A tryptophan, the bulkiest of the amino acids, stands on a helix of our target, a bacterial toxin or possibly one domain of it.

Target sequence: MSNYILSEQALDDINRIWIYTAENWSLELADRYYNLIFDEIEYIAANFQMARDFGTVRKDYRCSKVKSHLIFFRITKANEIEVVRVLHERMDIEIRLSE

Starting minibinder, 94 residues: QSIKVQKERQKLKEELKDKMQDYMIDNVVDKKLFDSLDSALKHIVNSSNNRPSALEPRLELLKKIVRKSKLSDGDKDSLIKIMDDIDKKYKKVN

Backbone model:
Amino acid sequence: MSNYILSEQALDDINRIWIYTAENWSLELADRYYNLIFDEIEYIAANFQMARDFGTVRKDYRCSKVKSHLIFFRITKANEIEVVRVLHERMDIEIRLSE
Amino acid sequence: QSIKVQKERQKLKEELKDKMQDYMIDNVVDKKLFDSLDSALKHIVNSSNNRPSALEPRLELLKKIVRKSKLSDGDKDSLIKIMDDIDKKYKKVN
């Protein structure tokens, strides 16, 4: 199964990263980073059952890293992943995941 | 995503550019503003990224440029409406 669910918060996180990168660097770099994030999400969705490659942050959450950002996800009851947040590695992760 | 869905999304990006440019030619006199909007529109069309969510942040950037500009409220509203109409169509493509 390569399907996934993208929460509203996670989509907003990804959109804010794109806009920040476009404003501070370039449109081309923003597109590349956006694509890297979605490529990793698709990789996770295809490979989560072999979960040894993914970090654990909390009991319910796993994470994967793309450049300076962490993709937080969980496995749903339908045996799919839900991407919950995409946060910069230097953020206070416990506070941000509680929001 | 099927090739058919990808082509339909690409057509919508081109429709966005065409409708925005048609309005801008008649109503955006400031060359720097025109060039900034036109560059962002060309970037959207030239991008190979046609994921369902790909258009939204690019429209947010365009809206920021429009909102920060010295355009009249009527011109801002007209450009934003074009963007919103295309966004609705883009989200419906399956």

Every structure and binding outcome here is predicted, and none is measured. The starting design has no reliable placement on the target. Each mutant is made from the best design so far and compared with it, and all edits are to the binder.

Problem: If we swap in p.Ser47His, does the binder hold onto the target any differently?

Solution: Yes, its predicted hold weakens. A small loop serine becomes a larger imidazole ring, but neither version docks convincingly, so contacts cannot explain the decline. We keep the starting design.

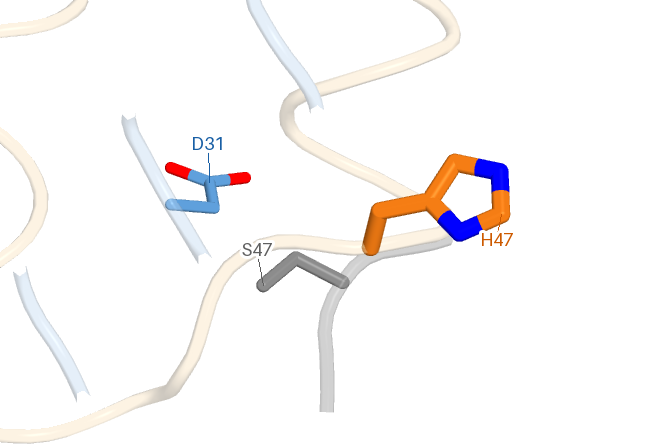
The p.Ser47His edit with target Asp31, showing the old side chain in gray, the new one in orange and the target residue in blue. In every panel, a dashed line is a polar contact in that particular model; some don't hold up in repeat predictions, and the text doesn't count them.

Problem: True or false: with p.Asn49Tyr and p.Pro57Asp, predicted binding falls below that of the best design so far.

Solution: True, it is predicted to bind less well. The loop gains an aromatic ring, and helix 3 trades a rigid proline for a negative charge. Placement remains uncertain, and neither edit can be blamed alone. Both are dropped.

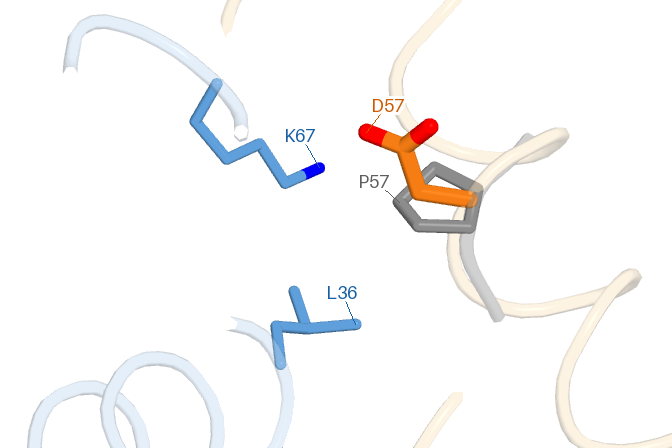
The p.Pro57Asp edit with target Leu36 and Lys67, the old binder overlaid on the new pose.

Problem: Describe the change in predicted affinity resulting from p.Glu60Leu and p.Lys64Asn.

Solution: Predicted affinity falls. Two charged residues on binder helix 3 become neutral, with no trustworthy contacts before or after to say why that hurts. The starting design stays.

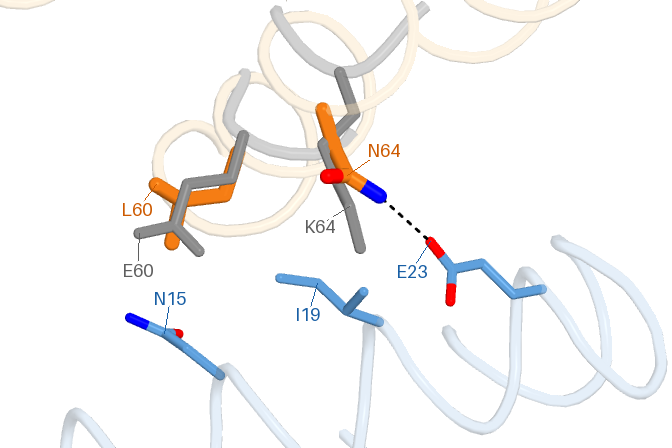
The p.Glu60Leu and p.Lys64Asn edits with target Asn15, Ile19 and Glu23.

Problem: If we introduce p.Arg51Tyr and p.Ser53Leu, should we expect the binder to improve?

Solution: Yes, improvement is expected, and the binder now takes a well-defined position. Its loop Tyr51 lies against target Asn35, Phe38 and Glu42 and hydrogen-bonds to Asp39. Its Leu53, on helix 3, meets target Trp18 and Tyr34. Covering these aromatic residues probably helps anchor the binder, though the two edits share the credit. Both carry forward.

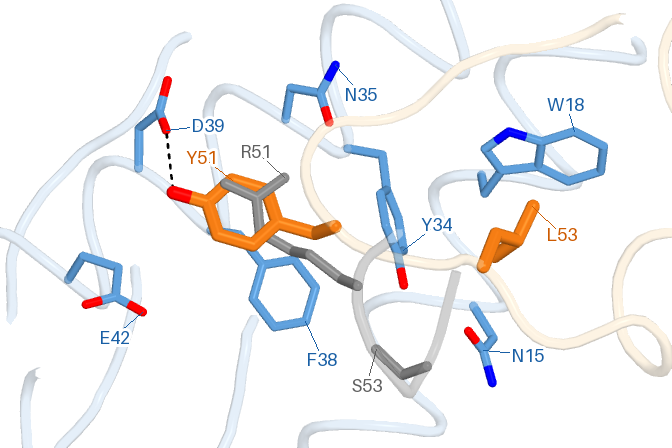
The p.Arg51Tyr and p.Ser53Leu edits with target Trp18, Tyr34, Asn35, Phe38, Asp39 and Glu42.

Problem: Frankly, is p.Ser39Met bad news for binding?

Solution: Yes, predicted binding suffers. Binder Ser39, on helix 2, only grazes target Leu27. Methionine might seem a good partner for leucine, but the mutant cannot be placed reliably, leaving the cause unclear. Serine stays.

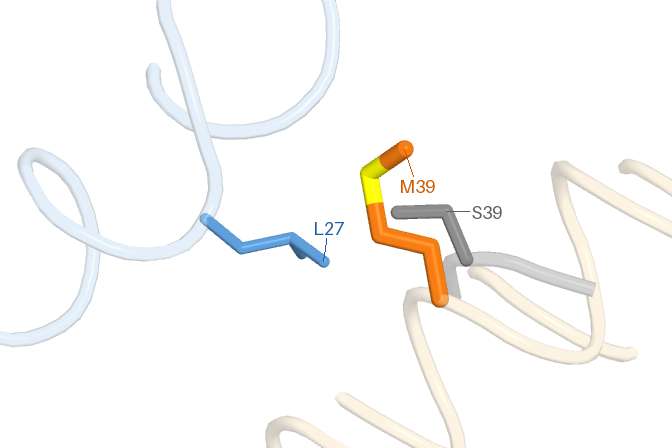
The p.Ser39Met edit with target Leu27.

Problem: With p.His43Trp and p.Asn49Tyr swapped in, does the binder's grip change?

Solution: Yes, its predicted grip is far weaker. Beforehand, His43 on binder helix 2 rests against target Leu27 and hydrogen-bonds to Asp31, while the binder's loop Asn49 skims target Asp31 and Asn35. The mutant has no dependable pose. Larger rings may disrupt this polar fit, but their effects cannot be separated. Neither is kept.

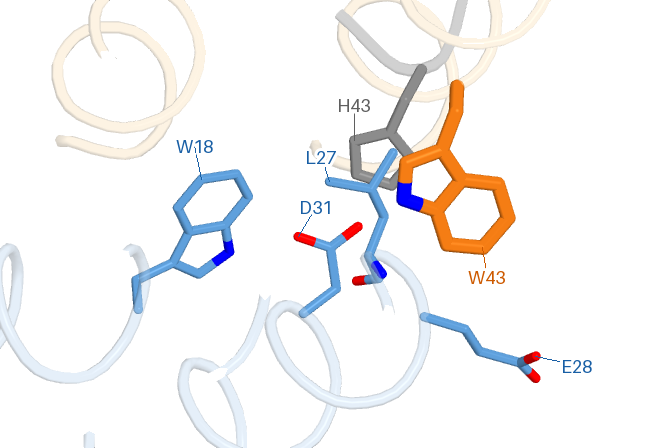
The p.His43Trp edit with target Trp18, Leu27, Glu28 and Asp31.

Problem: True or false: with p.Tyr51Phe and p.Arg58Phe, modelled binding is no longer as good.

Solution: True, it is far worse, and the docking becomes uncertain. Binder position 51 loses the hydroxyl that can bond to target Asp39, while helix 3 loses Arg58, which lies against target Trp18. Either loss could matter, and both edits are discarded.

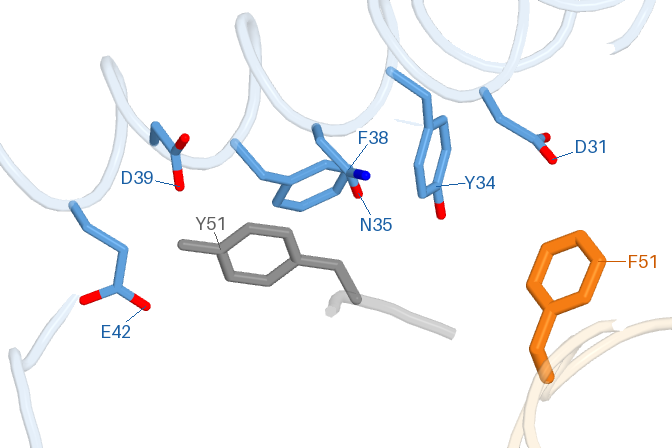
The p.Tyr51Phe edit with target Tyr34, Phe38 and Asp39, the mutant overlaid on the earlier design's pose.

Problem: How does predicted affinity respond to p.Ser47His and p.Tyr51Val?

Solution: It falls steeply, and no clear placement survives. Binder Ser47 makes only glancing contact with target Asp31, whereas binder Tyr51 spans target Asn35 to Glu42. Valine has neither tyrosine's reach nor its hydroxyl, a plausible cause, although p.Ser47His also hurts the starting design by itself. We keep neither.

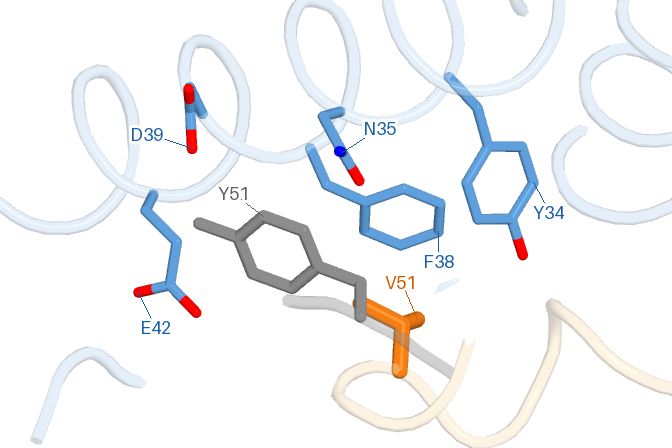
The p.Tyr51Val edit with target Asn35, Phe38, Asp39 and Glu42.

Problem: Should we expect p.Asn50Lys to improve the binder?

Solution: Yes, a large improvement is expected. The loop asparagine hardly reaches target Asn35, but lysine forms a salt bridge with target Asp39. Binder Tyr51 also gains contact with target Tyr34. A long, positive side chain apparently suits this acidic stretch of helix, and the edit carries forward.

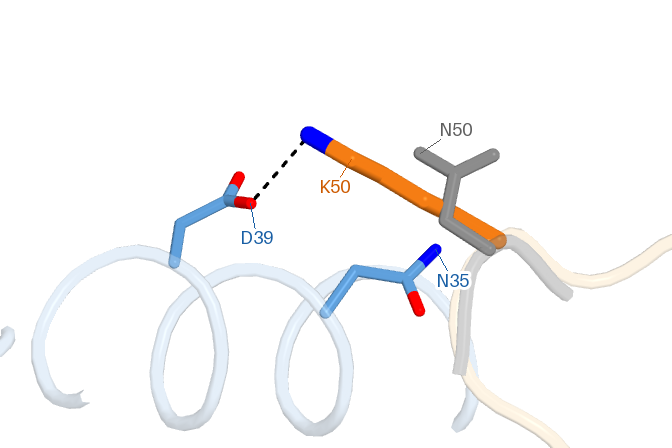
The p.Asn50Lys edit with target Asn35 and Asp39.

Problem: In plain terms, is p.His43Phe bad news?

Solution: Yes, predicted binding suffers badly. Phenylalanine still touches target Leu27 and Asp31 and adds Glu28, but histidine's hydrogen bond to Asp31 is gone. A nonpolar ring beside two carboxylates is probably a poor exchange for that bond. Histidine stays.

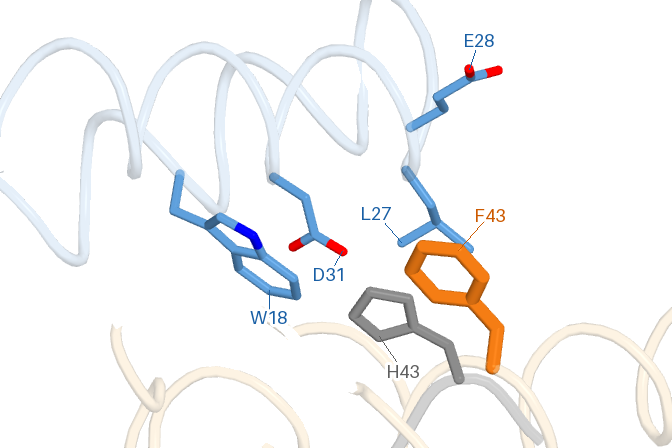
The p.His43Phe edit with target Leu27, Glu28 and Asp31.

Problem: If we swap in p.Tyr51Arg, does the binder hold on any differently?

Solution: Yes, it loses much of its predicted hold. Arginine looks well matched, bridging to target Asp39 and Glu42, hydrogen-bonding to Asn35 and retaining contact with Phe38. Binder Arg58 even gains a salt bridge to target Asp31. However, binder Lys50 loses target Asp39, binder Leu53 leaves target Trp18, and binder Asn49 loses its bond to target Asn35. Arginine may compete with the neighboring lysine, whereas tyrosine can share the aspartate. Tyrosine stays.

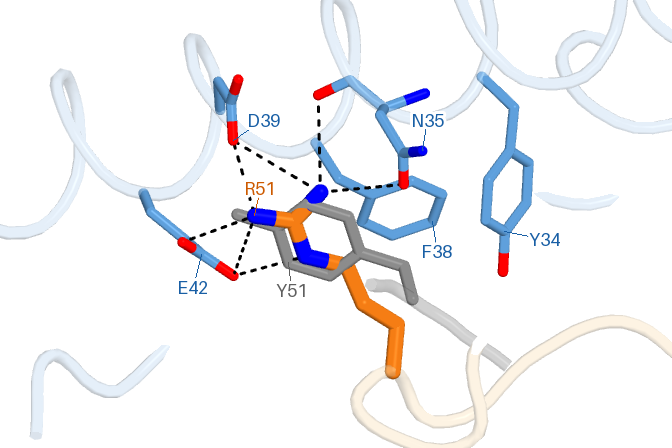
The p.Tyr51Arg edit with target Asn35, Phe38, Asp39 and Glu42.

Problem: True or false: p.Pro52Tyr and p.Leu61His leave the binder behind the best design so far.

Solution: False, it is predicted to bind about as well. Both edits lie on helix 3. Binder position 52 bonds to target Tyr34 through its backbone, which tyrosine preserves. Binder His61 keeps leucine's contacts with target Trp18, Ala22 and Glu23 and adds Leu27. Retained contacts may explain the tolerance, but without a gain neither edit is adopted.

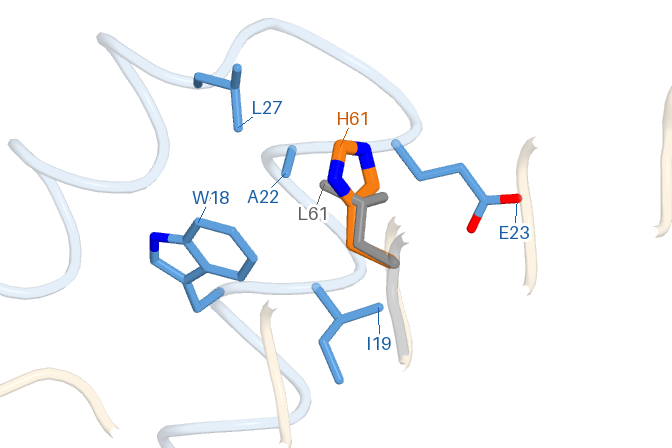
The p.Leu61His edit with target Trp18, Ala22, Glu23 and Leu27.

Problem: Describe what p.Tyr51Arg and p.Leu53Pro do to predicted affinity.

Solution: It drops sharply. Binder Arg51 again pairs with target Asp39 and Glu42 while binder Lys50 loses its bridge. Proline replaces leucine's packing against target Trp18 and Tyr34 with a backbone bond to Tyr34. Binder Pro57 gains target Trp18, and binder Leu61 loses target Ala22. Since the arginine alone is very costly, the proline edit's effect is unresolved. Both are dropped.

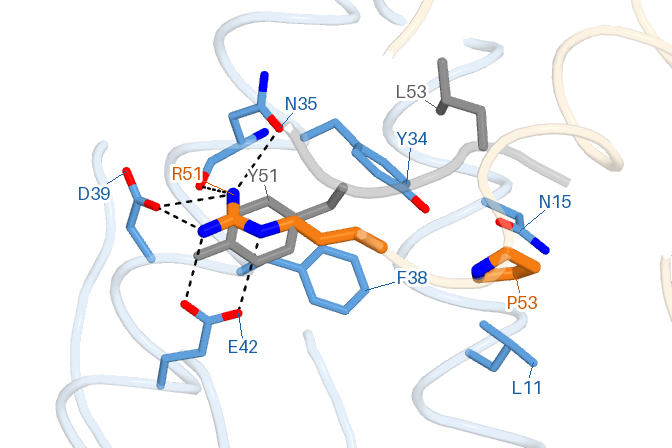
The p.Tyr51Arg and p.Leu53Pro edits with target Tyr34, Phe38, Asp39 and Glu42.

Problem: If we introduce p.Ser39Lys and p.Tyr51Arg, is improvement likely?

Solution: No, expect a large decline. Like serine, binder Lys39 merely brushes target Leu27. Binder Arg51 makes its familiar salt bridges, while binder Lys50 and Leu53 again lose target Asp39 and Trp18, respectively. The resemblance to p.Tyr51Arg alone points to arginine as the main cause. Neither edit is kept.

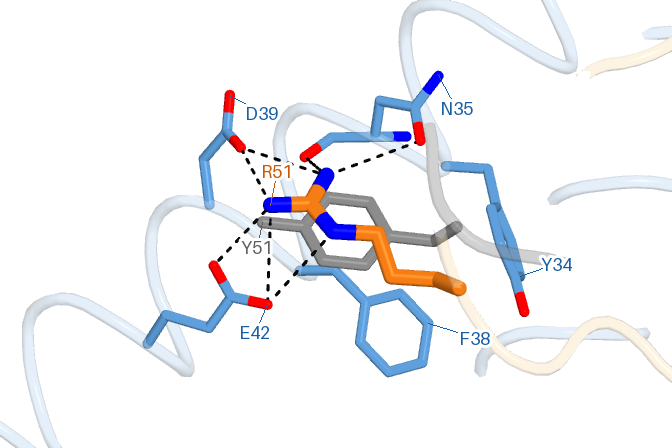
The p.Tyr51Arg edit with target Tyr34, Asn35, Phe38, Asp39 and Glu42.

Problem: Honestly, do p.Ser39Tyr and p.Tyr51His spell trouble for binding?

Solution: Yes, predicted binding suffers greatly, and the pose becomes unreliable. Histidine is shorter than tyrosine and may be unable to cover target Phe38 while reaching Asp39. Added bulk at binder position 39, previously just within reach of target Leu27, may also hurt. Both edits are set aside.

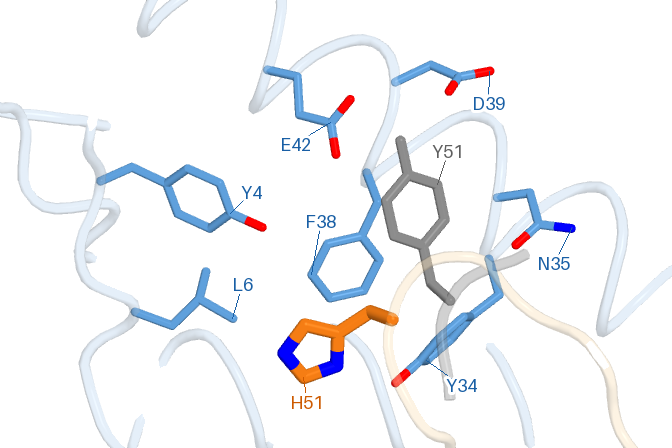
The p.Tyr51His edit with target Asn35, Phe38, Asp39 and Glu42.

Problem: Does swapping in p.Ala40Ile and p.Arg58Lys alter the binder's hold?

Solution: Yes, it is predicted to hold on better. On helix 2, isoleucine nestles against target Leu27, which alanine scarcely reaches. On helix 3, lysine keeps arginine's contact with target Trp18 and adds a salt bridge to Asp31. Better nonpolar packing and charge pairing may both contribute.

Nearby contacts shift too. Binder Tyr51 leaves target Tyr34 and bonds to the backbone of Asp39. Binder Leu53 gains target Phe38 and takes over from binder Pro52 in making a backbone bond to target Tyr34. Binder Asn49 loses its bond to target Asn35, suggesting that bond is dispensable. Both edits carry forward.

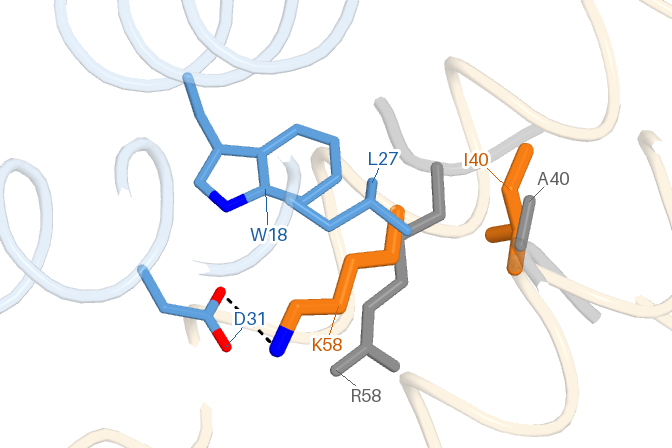
The p.Ala40Ile and p.Arg58Lys edits with target Trp18, Leu27 and Asp31.

Problem: True or false: with p.His43Ala and p.Glu56Lys, the binder falls short of the best design so far.

Solution: True, it is predicted to bind far less well. Alanine still touches target Leu27 but loses the hydrogen bond to Asp31. On helix 3, lysine exchanges glutamate's hydrogen bond to target Asn15 for faint contact with Leu11 and Asn15. Binder Pro57 and Glu60 also lose target Tyr34 and Ile19, respectively, and binder Tyr51 loses its bond to the target backbone. Removing both polar anchors seems to loosen the wider interface. Neither edit is kept.

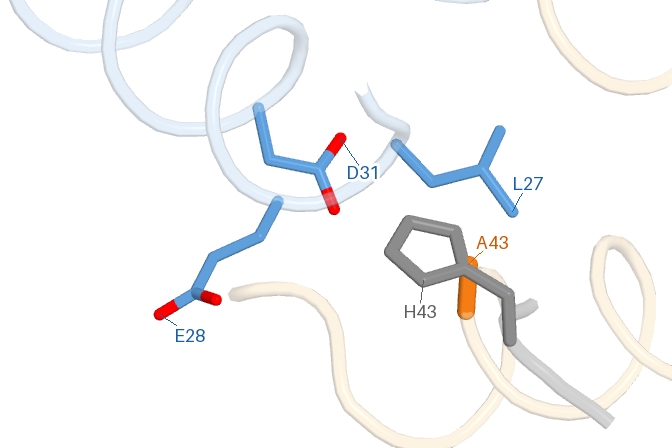
The p.His43Ala edit with target Leu27, Glu28 and Asp31.

The best design overall carries p.Ala40Ile, p.Asn50Lys, p.Arg51Tyr, p.Ser53Leu and p.Arg58Lys. It has a confidently modelled interface and is predicted to bind far better than the start.

Final sequence: QSIKVQKERQKLKEELKDKMQDYMIDNVVDKKLFDSLDSILKHIVNSSNKYPLALEPKLELLKKIVRKSKLSDGDKDSLIKIMDDIDKKYKKVN

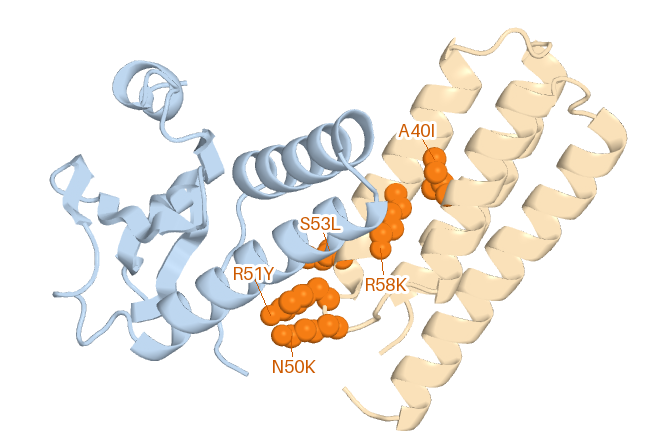
The final complex, with the target in pale blue, the binder in pale orange and side chains that differ from the start as orange spheres.

Against this target, the predictions favor a binder that covers the aromatic residues and supplies partners for the surrounding acids. In the binder's loop, that means Lys50 and Tyr51 sharing target Asp39, one through charge and the other through hydrogen bonding, with the tyrosine ring against target Phe38. On helix 2, they favor nonpolar Ile40 against target Leu27 and hydrogen-bonding His43 facing target Asp31.

Along helix 3, nonpolar binder Leu53, Ala54, Pro57 and Leu61 cover a surface formed by target Trp18, Ile19, Tyr34 and Phe38. Binder Glu56 bonds to target Asn15, and binder Lys58 and Lys64 pair with target Asp31 and Glu23, respectively, though no mutant tests these positions singly.

The predictions argue against replacing binder Tyr51, removing the hydrogen bond at binder position 43 or putting methionine at binder position 39. They also caution against judging an edit by its new salt bridges, since a side chain can gain partners while its neighbors lose theirs.